# Mutating a nanobody against a ThiamineS protein

The target was a ThiamineS protein from Desulfurococcaceae, possibly a single domain of it.

Target sequence: MIYIKVGLLKITVVFLGRASEFSQKSIITVELPENATLYDLLKKLGETVNPRIFTKFLEGQFVFVTYVNDTPTISLTTPLRDGDRVSLITPEMGG

Starting nanobody, numbered sequentially like the target: QVQLQESGGGLVQPGGSLRLSCAASGRISSILRMSWFRQAPGKEREFVATAFVELDLTFYADSVQGRFTVSRDNAKNTVYLQMNSLKPEDTAVYYCAIQAAESVVHKYRYWGQGTQVTVSS

Folding the sequences together gives this model.
Amino acid sequence: MIYIKVGLLKITVVFLGRASEFSQKSIITVELPENATLYDLLKKLGETVNPRIFTKFLEGQFVFVTYVNDTPTISLTTPLRDGDRVSLITPEMGG
Amino acid sequence: QVQLQESGGGLVQPGGSLRLSCAASGRISSILRMSWFRQAPGKEREFVATAFVELDLTFYADSVQGRFTVSRDNAKNTVYLQMNSLKPEDTAVYYCAIQAAESVVHKYRYWGQGTQVTVSS
Repeated sequence: MIYIKVGLLKITVVFLGRASEFSQKSIITVELPENATLYDLLKKLGETVNPRIFTKFLEGQFVFVTYVNDTPTISLTTPLRDGDRVSLITPEMGG
Repeated sequence: QVQLQESGGGLVQPGGSLRLSCAASGRISSILRMSWFRQAPGKEREFVATAFVELDLTFYADSVQGRFTVSRDNAKNTVYLQMNSLKPEDTAVYYCAIQAAESVVHKYRYWGQGTQVTVSS
């Protein structure tokens, strides 16, 4: 029997500000297939952590900033790498 | 400065169809997504559909899935909403919204004034 290995990325996700309301833990680890992008991570967070993460992203009703390894990143096609750290931040500035 | 011009709203019978358009004009950065929202009297504004430009993907609210189709014309910076099999519950003001790549914040920065869609027998 031949088993075809599928590579996995291990991504550290950090929830900061009001984004921490989506998860019981402020730091979690998420697994994604190889070649996964920032979009794939957001979708996976909706599937495995809290559906509101992906719903709020789709609706754009909460303001989000995403960082990949401390670089602010807006492009959803940004590829992720094994061991990457992605911060999801909902600012609470001034109301 | 970006301006959004919506058109195509009107009065239609249940089961009918309408096609909404939203054209973006002015100085426009790269567009990340173009989306439709709606607001019925006495209700909060709700998401209807989005078209992601870079990803070439579309998403719909459950209430319109299979009946509405969002599409875009990148050359004209225009998003469309084809609304089929319309129901009285679809009655609302429909708003166009755009997220452009002018900042690192995931936010709809530009909103249209809305176009009324009324579905009644």

Nothing here rests on binding measurements; every structure and every effect is a prediction.

## R33H

The binding outlook for R33H was likely negative. The binder's Arg33, in CDR1, had hydrogen-bonded to the backbone of the target's Phe57 and Leu58. Histidine rested against Phe57 but made neither bond, probably because it lacks arginine's reach. The binder's His106 gained contact with target Val65, while its Tyr108 lost contact with target Glu59. The starting design remained the incumbent.

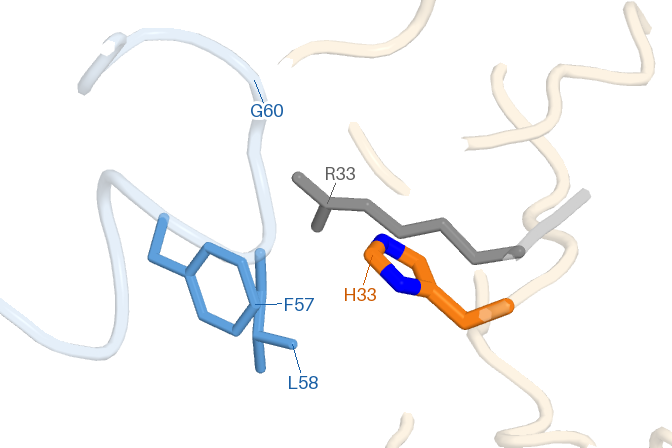
R33H beside target Phe57, Leu58 and Gly60, with the old side chain in gray, the new one in orange and target residues in blue. In every panel, a dashed line is a polar contact in that particular model; the text counts only contacts that most of the models share.

## R33E + V104R

Given R33E + V104R, the binder was predicted to bind much worse. The model could not place this mutant with confidence, so there were no new contacts to read. Glutamate cannot donate hydrogen bonds as Arg33 did, and the second mutation put a long, charged side chain where CDR3's Val104 had leaned on the target's Pro72. Either could have done the damage.

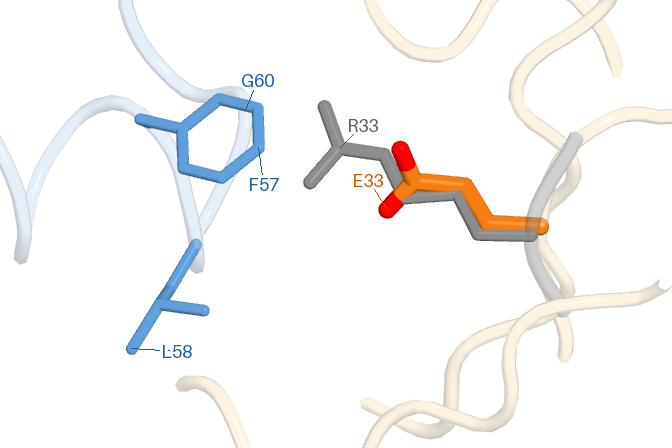
R33E laid onto the earlier design's pose, near target Phe57, Leu58 and Gly60.

## R33L + L57N

The computed effect of R33L + L57N was detrimental. Like histidine, leucine at binder position 33 touched target Phe57 without bonding to the backbone. In CDR2, Asn57 kept the old leucine's contact with target Tyr39 and added a hydrogen bond to it. Meanwhile, the binder's Phe52 came away from target Phe57, and its Tyr108 from target Glu59. The resemblance to R33H suggested that losing arginine was the cost, though L57N was never tested alone.

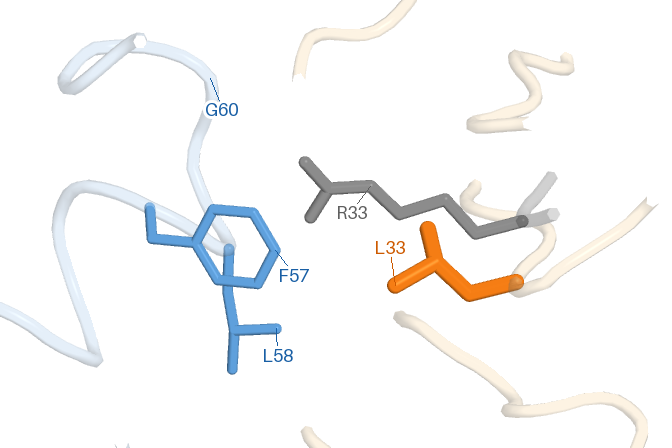
R33L with target Phe57, Leu58 and Gly60.

## F52Y

After F52Y, the modelled interface was plausibly less stable. The binder's Phe52, in CDR2, sat against the target's Phe57, Leu58 and Leu76, and tyrosine kept those partners. The binder's Glu54 even gained a hydrogen bond to the backbone of target Leu76, and its His106 reached target Phe57. The contacts did not explain the decline, although a hydroxyl may be costly to bury among such greasy neighbors.

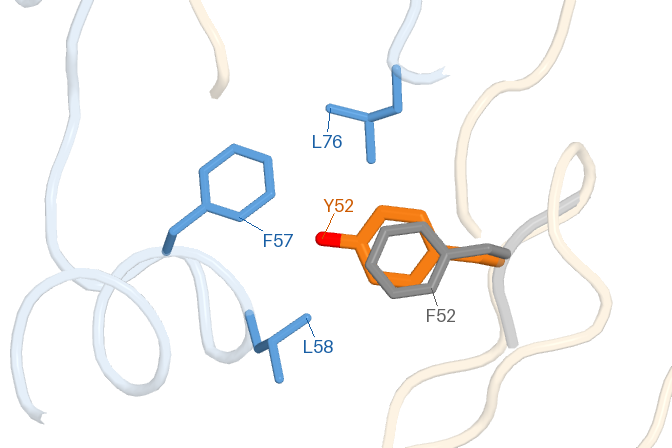
F52Y among target Phe57, Leu58 and Leu76.

## R33Y + E54D

Predicted affinity fell sharply with R33Y + E54D, and no reliable pose emerged. Tyrosine replaced the binder's flexible Arg33 with a stiff ring. Aspartate shortened CDR2's Glu54, which had hydrogen-bonded to target Ser75 and lain against target Thr77. Both changes could have disrupted polar contacts, but their shares could not be separated.

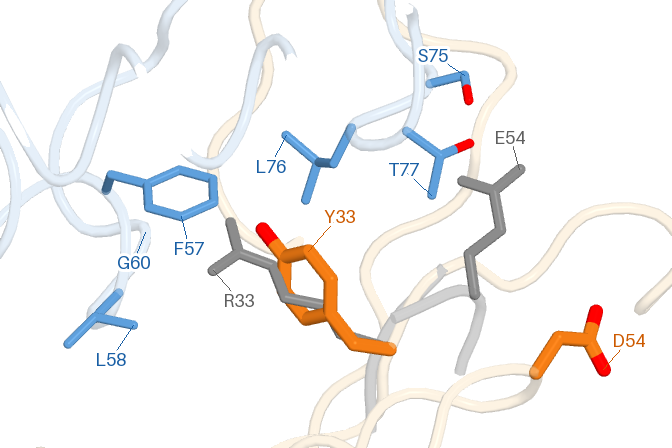
R33Y + E54D laid onto the earlier design's pose, with target Phe57, Leu58, Ser75 and Thr77.

## Y108K

Y108K was expected to weaken binding greatly. In CDR3, Tyr108 had lain over the target's Glu59 and Gly60 and hydrogen-bonded to the backbone of target Leu58. Lysine found no lasting partner, despite the acidic residue in this patch, and the binder shifted.

In the new pose, the binder's His106 lost its packing and backbone hydrogen bond with target Phe64, plus its bond to target Thr66. New bonds from the binder's Glu54 and Lys107 to the target backbone did not compensate. The aromatic ring probably helped hold CDR3 in place.

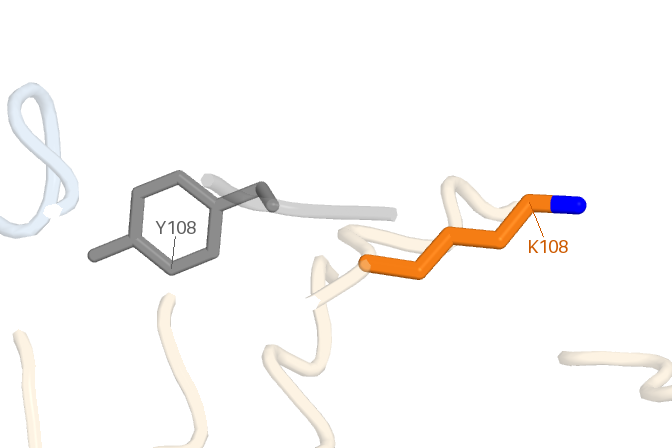
Y108K with the old binder laid onto the new pose, where no target residue is close enough to be drawn.

## T50I + H106L

For T50I + H106L, the binding forecast was strongly negative, and the docking was uncertain. CDR2's Thr50 had only grazed target Leu58. CDR3's His106 had been far more involved, nestling against target Phe64 and Ile74, pairing backbones with Phe64 and bonding to Thr66. Leucine has no polar side-chain atoms to offer, which made it the likelier culprit, but the bulkier isoleucine could not be cleared.

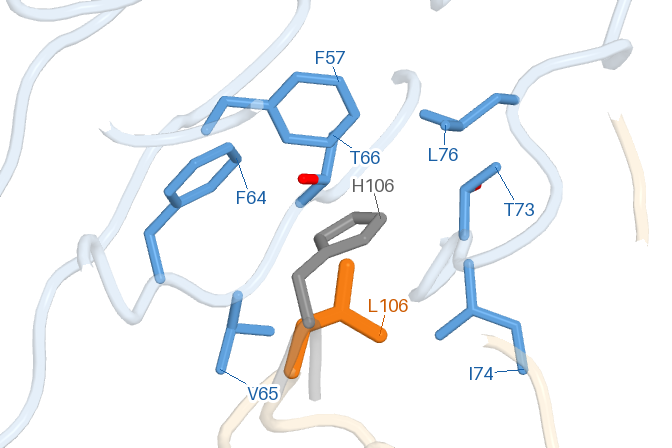
H106L surrounded by target residues including Phe64, Thr66 and Ile74.

## R109Q

With R109Q, the binder would likely bind the target better. Neither arginine nor glutamine at this CDR3 position made a persistent contact with the target, so the interface offered no direct explanation. Removing a positive charge might have helped through electrostatics or the shape of the loop. This mutant became the incumbent, and R109Q was carried forward.

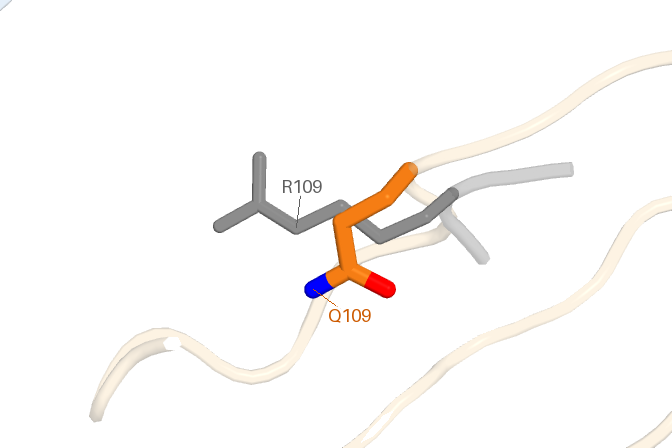
R109Q, with no target residue near enough to be drawn.

## R33Q

The predicted effect of R33Q was severely detrimental. Glutamine can donate hydrogen bonds, yet here it only brushed target Phe57, and arginine's bonds to the backbone of target Phe57 and Leu58 disappeared. A new contact between the binder's His106 and target Val65 did not make up for them. Polarity alone seemed insufficient at binder position 33, where length and charge probably mattered too.

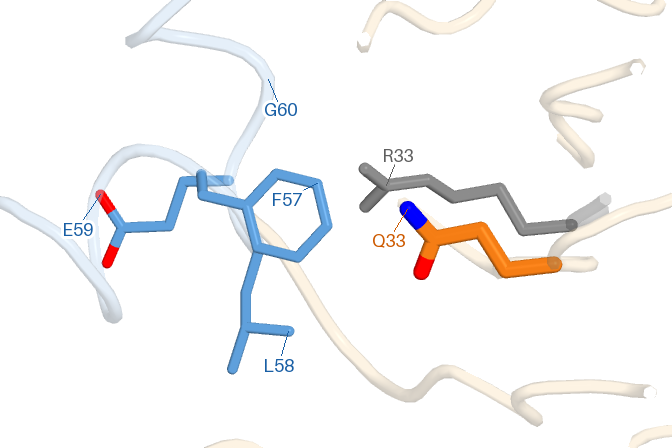
R33Q facing target Phe57, Leu58, Glu59 and Gly60.

## L55E + H106M

L55E + H106M left the modelled complex far less stable. CDR2's Leu55 had touched the target's Tyr39, Leu76 and Thr77. Glutamate gave up Tyr39, kept the others and hydrogen-bonded to the Leu76 backbone. The binder's Met106 retained target Ile74 and reached target Phe57, but lost both the packing and the backbone pairing with target Phe64.

Elsewhere, the binder's Val105 met target Val63, and its Glu54 let go of target Ser75. Each mutated site had surrendered an aromatic partner, so neither could be singled out.

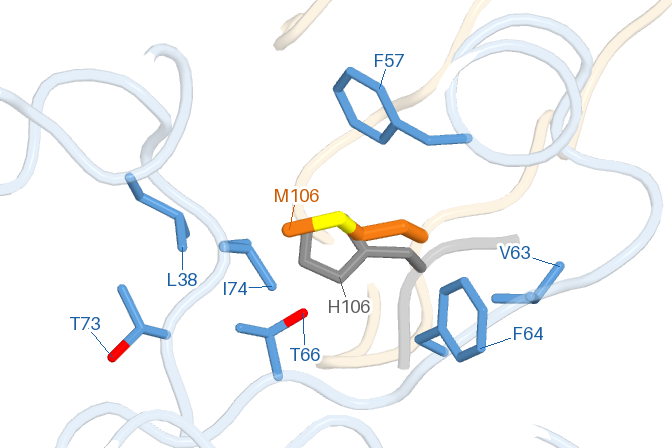
H106M with target residues including Phe57, Phe64, Thr66 and Ile74.

## L55M

Computed affinity stayed about level with L55M. The binder's methionine held on to target Tyr39 and Leu76 but not Thr77, while its Phe59 picked up target Glu59. This suggested that another flexible, hydrophobic side chain could do leucine's job. With no clear gain, the incumbent kept Leu55.

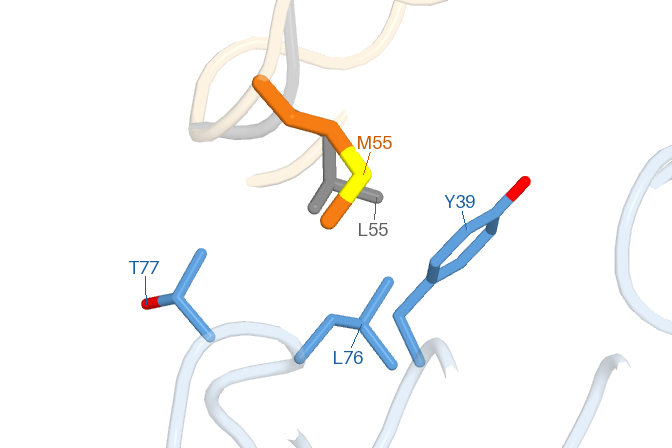
L55M next to target Tyr39, Leu76 and Thr77.

## L32I + V104P

L32I + V104P was expected to improve binding. In CDR1, isoleucine touched target Ile74 just as leucine had. In CDR3, Val104 had rested on target Val65 and Pro72, whereas proline only skimmed these and their neighbors. The binder's Glu54 also lost its bond to target Ser75.

The contacts therefore did not account for the gain. Proline may have stiffened the loop in a useful shape, or isoleucine may have fitted more snugly. Both mutations joined R109Q in the new incumbent.

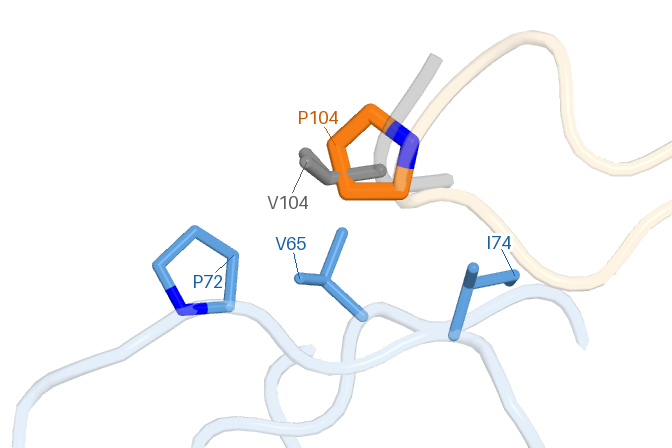
V104P near target Val65, Pro72 and Ile74.

## K107P

The modelled outlook for K107P was decidedly negative. Proline kept this CDR3 residue's contact with target Val63 and added target Gly60, but the pose moved. The binder's Arg33 stopped packing on target Phe57, and its framework residues Phe37 and Phe47 left target Glu59 and Leu58, respectively.

Hydrogen bonds regained by the binder's Arg33 and Glu54 did not offset this. Proline restricts the backbone and removes its amide hydrogen, which may have been awkward right between the binder's His106 and Tyr108.

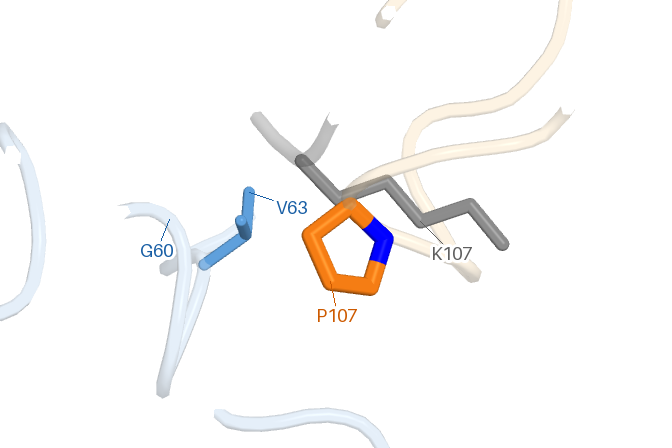
K107P alongside target Gly60 and Val63.

## Q99L

Carrying Q99L, the binder was predicted to bind far worse. CDR3's Gln99 had lightly touched target Phe57 and Ile74, and leucine kept only the faint contact with Ile74. As with K107P, the binder's Arg33 regained its bond to the target's Leu58 backbone but lost its packing on target Phe57, and the same framework contacts vanished. Glutamine may have supported the surrounding binder residues more than it gripped the target.

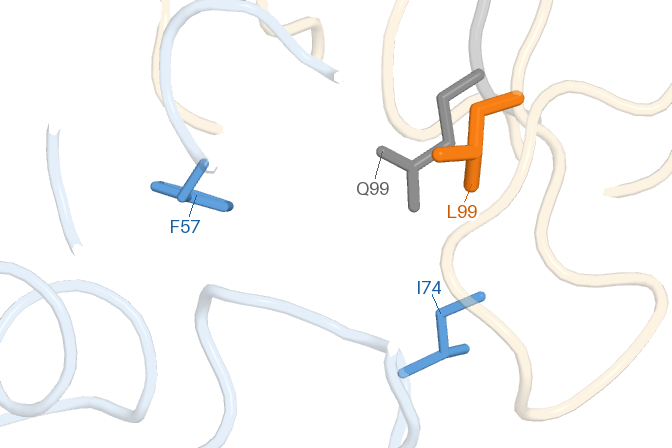
Q99L with target Phe57 and Ile74.

## Q99L + Y108F

Together, Q99L + Y108F had an unfavorable effect on computed binding. The binder's Leu99 again barely reached target Ile74, and the packing losses seen with Q99L recurred. Its Phe108 stayed on target Gly60 but, lacking a hydroxyl, made no bond to the target's Leu58 backbone. The binder's Arg33 did bond there, and its Glu54 recovered target Ser75.

The decline was smaller than with Q99L alone. In this setting, then, Tyr108's hydroxyl appeared dispensable as long as the ring remained.

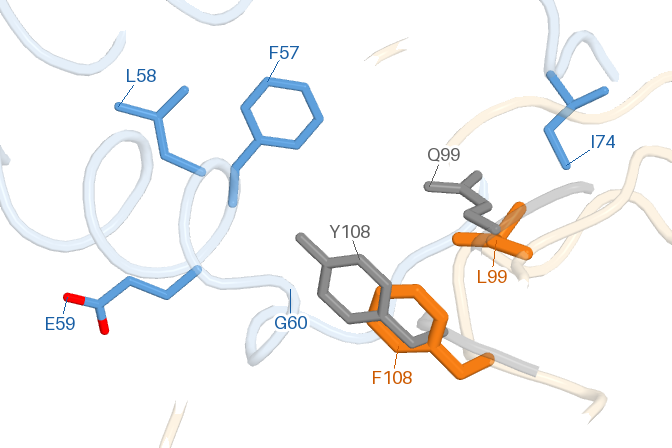
Y108F + Q99L with target Phe57, Leu58, Gly60 and Ile74.

## R33Q + Y108F

The predicted interface after R33Q + Y108F was much less stable, with no trustworthy pose. The pair removed the side chains through which the binder hydrogen-bonded to the backbone of target Phe57 and Leu58. R33Q had already been very costly on an earlier incumbent and might have been enough by itself, leaving the contribution of Y108F unclear.

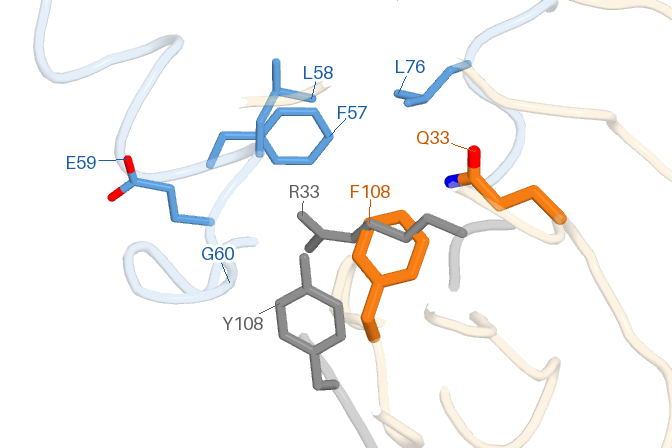
Y108F + R33Q near target Phe57, Leu58, Glu59 and Gly60.

## L57E

Predicted affinity rose with L57E. The binder's Glu57, in CDR2, lay against target Tyr39 as leucine had, and its Ile32 gained contact with target Leu76. Glutamate's methylene groups can rest on a ring while its charged tip stays in water, which might explain the fit. Like R109Q, it also made the binder more negative, though a shared charge effect remained a guess. The mutation was kept.

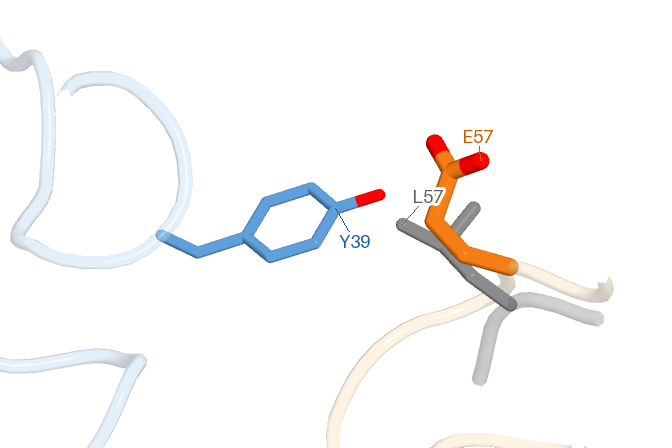
L57E against target Tyr39.

## The final design

The best design combined L32I, L57E, V104P and R109Q. It was predicted to bind far better than the starting nanobody, with a confidently modelled interface.

Final sequence: QVQLQESGGGLVQPGGSLRLSCAASGRISSIIRMSWFRQAPGKEREFVATAFVELDETFYADSVQGRFTVSRDNAKNTVYLQMNSLKPEDTAVYYCAIQAAESPVHKYQYWGQGTQVTVSS

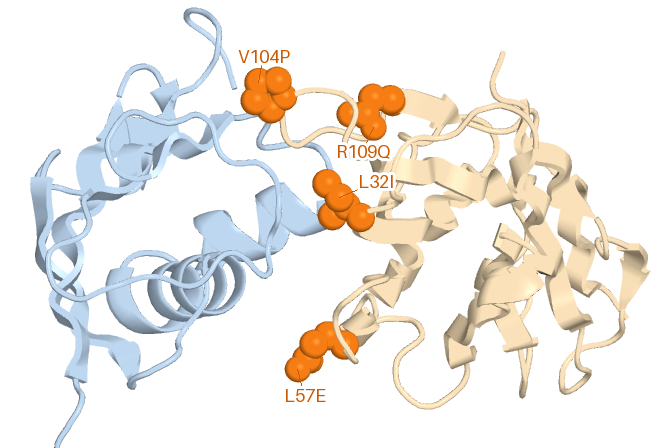
The final complex, with the target in pale blue, the binder in pale orange and the side chains that differ from the start as orange spheres.

## What this target wants

The predictions favored a binder that gripped the target's stretch from Phe57 to Gly60. That called for arginine at binder position 33, reaching the backbone, and an aromatic ring at 108, supported by the framework's Phe37 and Phe47. The binder's His106 tied CDR3 to target Phe64, Thr66 and Ile74, although it was only ever replaced alongside another mutation.

Hydrophobic side chains were favored around target Leu76: phenylalanine at binder position 52, leucine or methionine at 55, and isoleucine at 32. Target Tyr39 accepted glutamate at binder position 57 beside the binder's Phe59. The models also preferred glutamine at binder positions 99 and 109, and proline at 104 in combination with Ile32.

In the binder, they argued against replacing Arg33 and against tyrosine at 52, leucine at 99, proline at 107 and lysine at 108. The predicted gains came from changing peripheral residues while leaving the central contacts in place.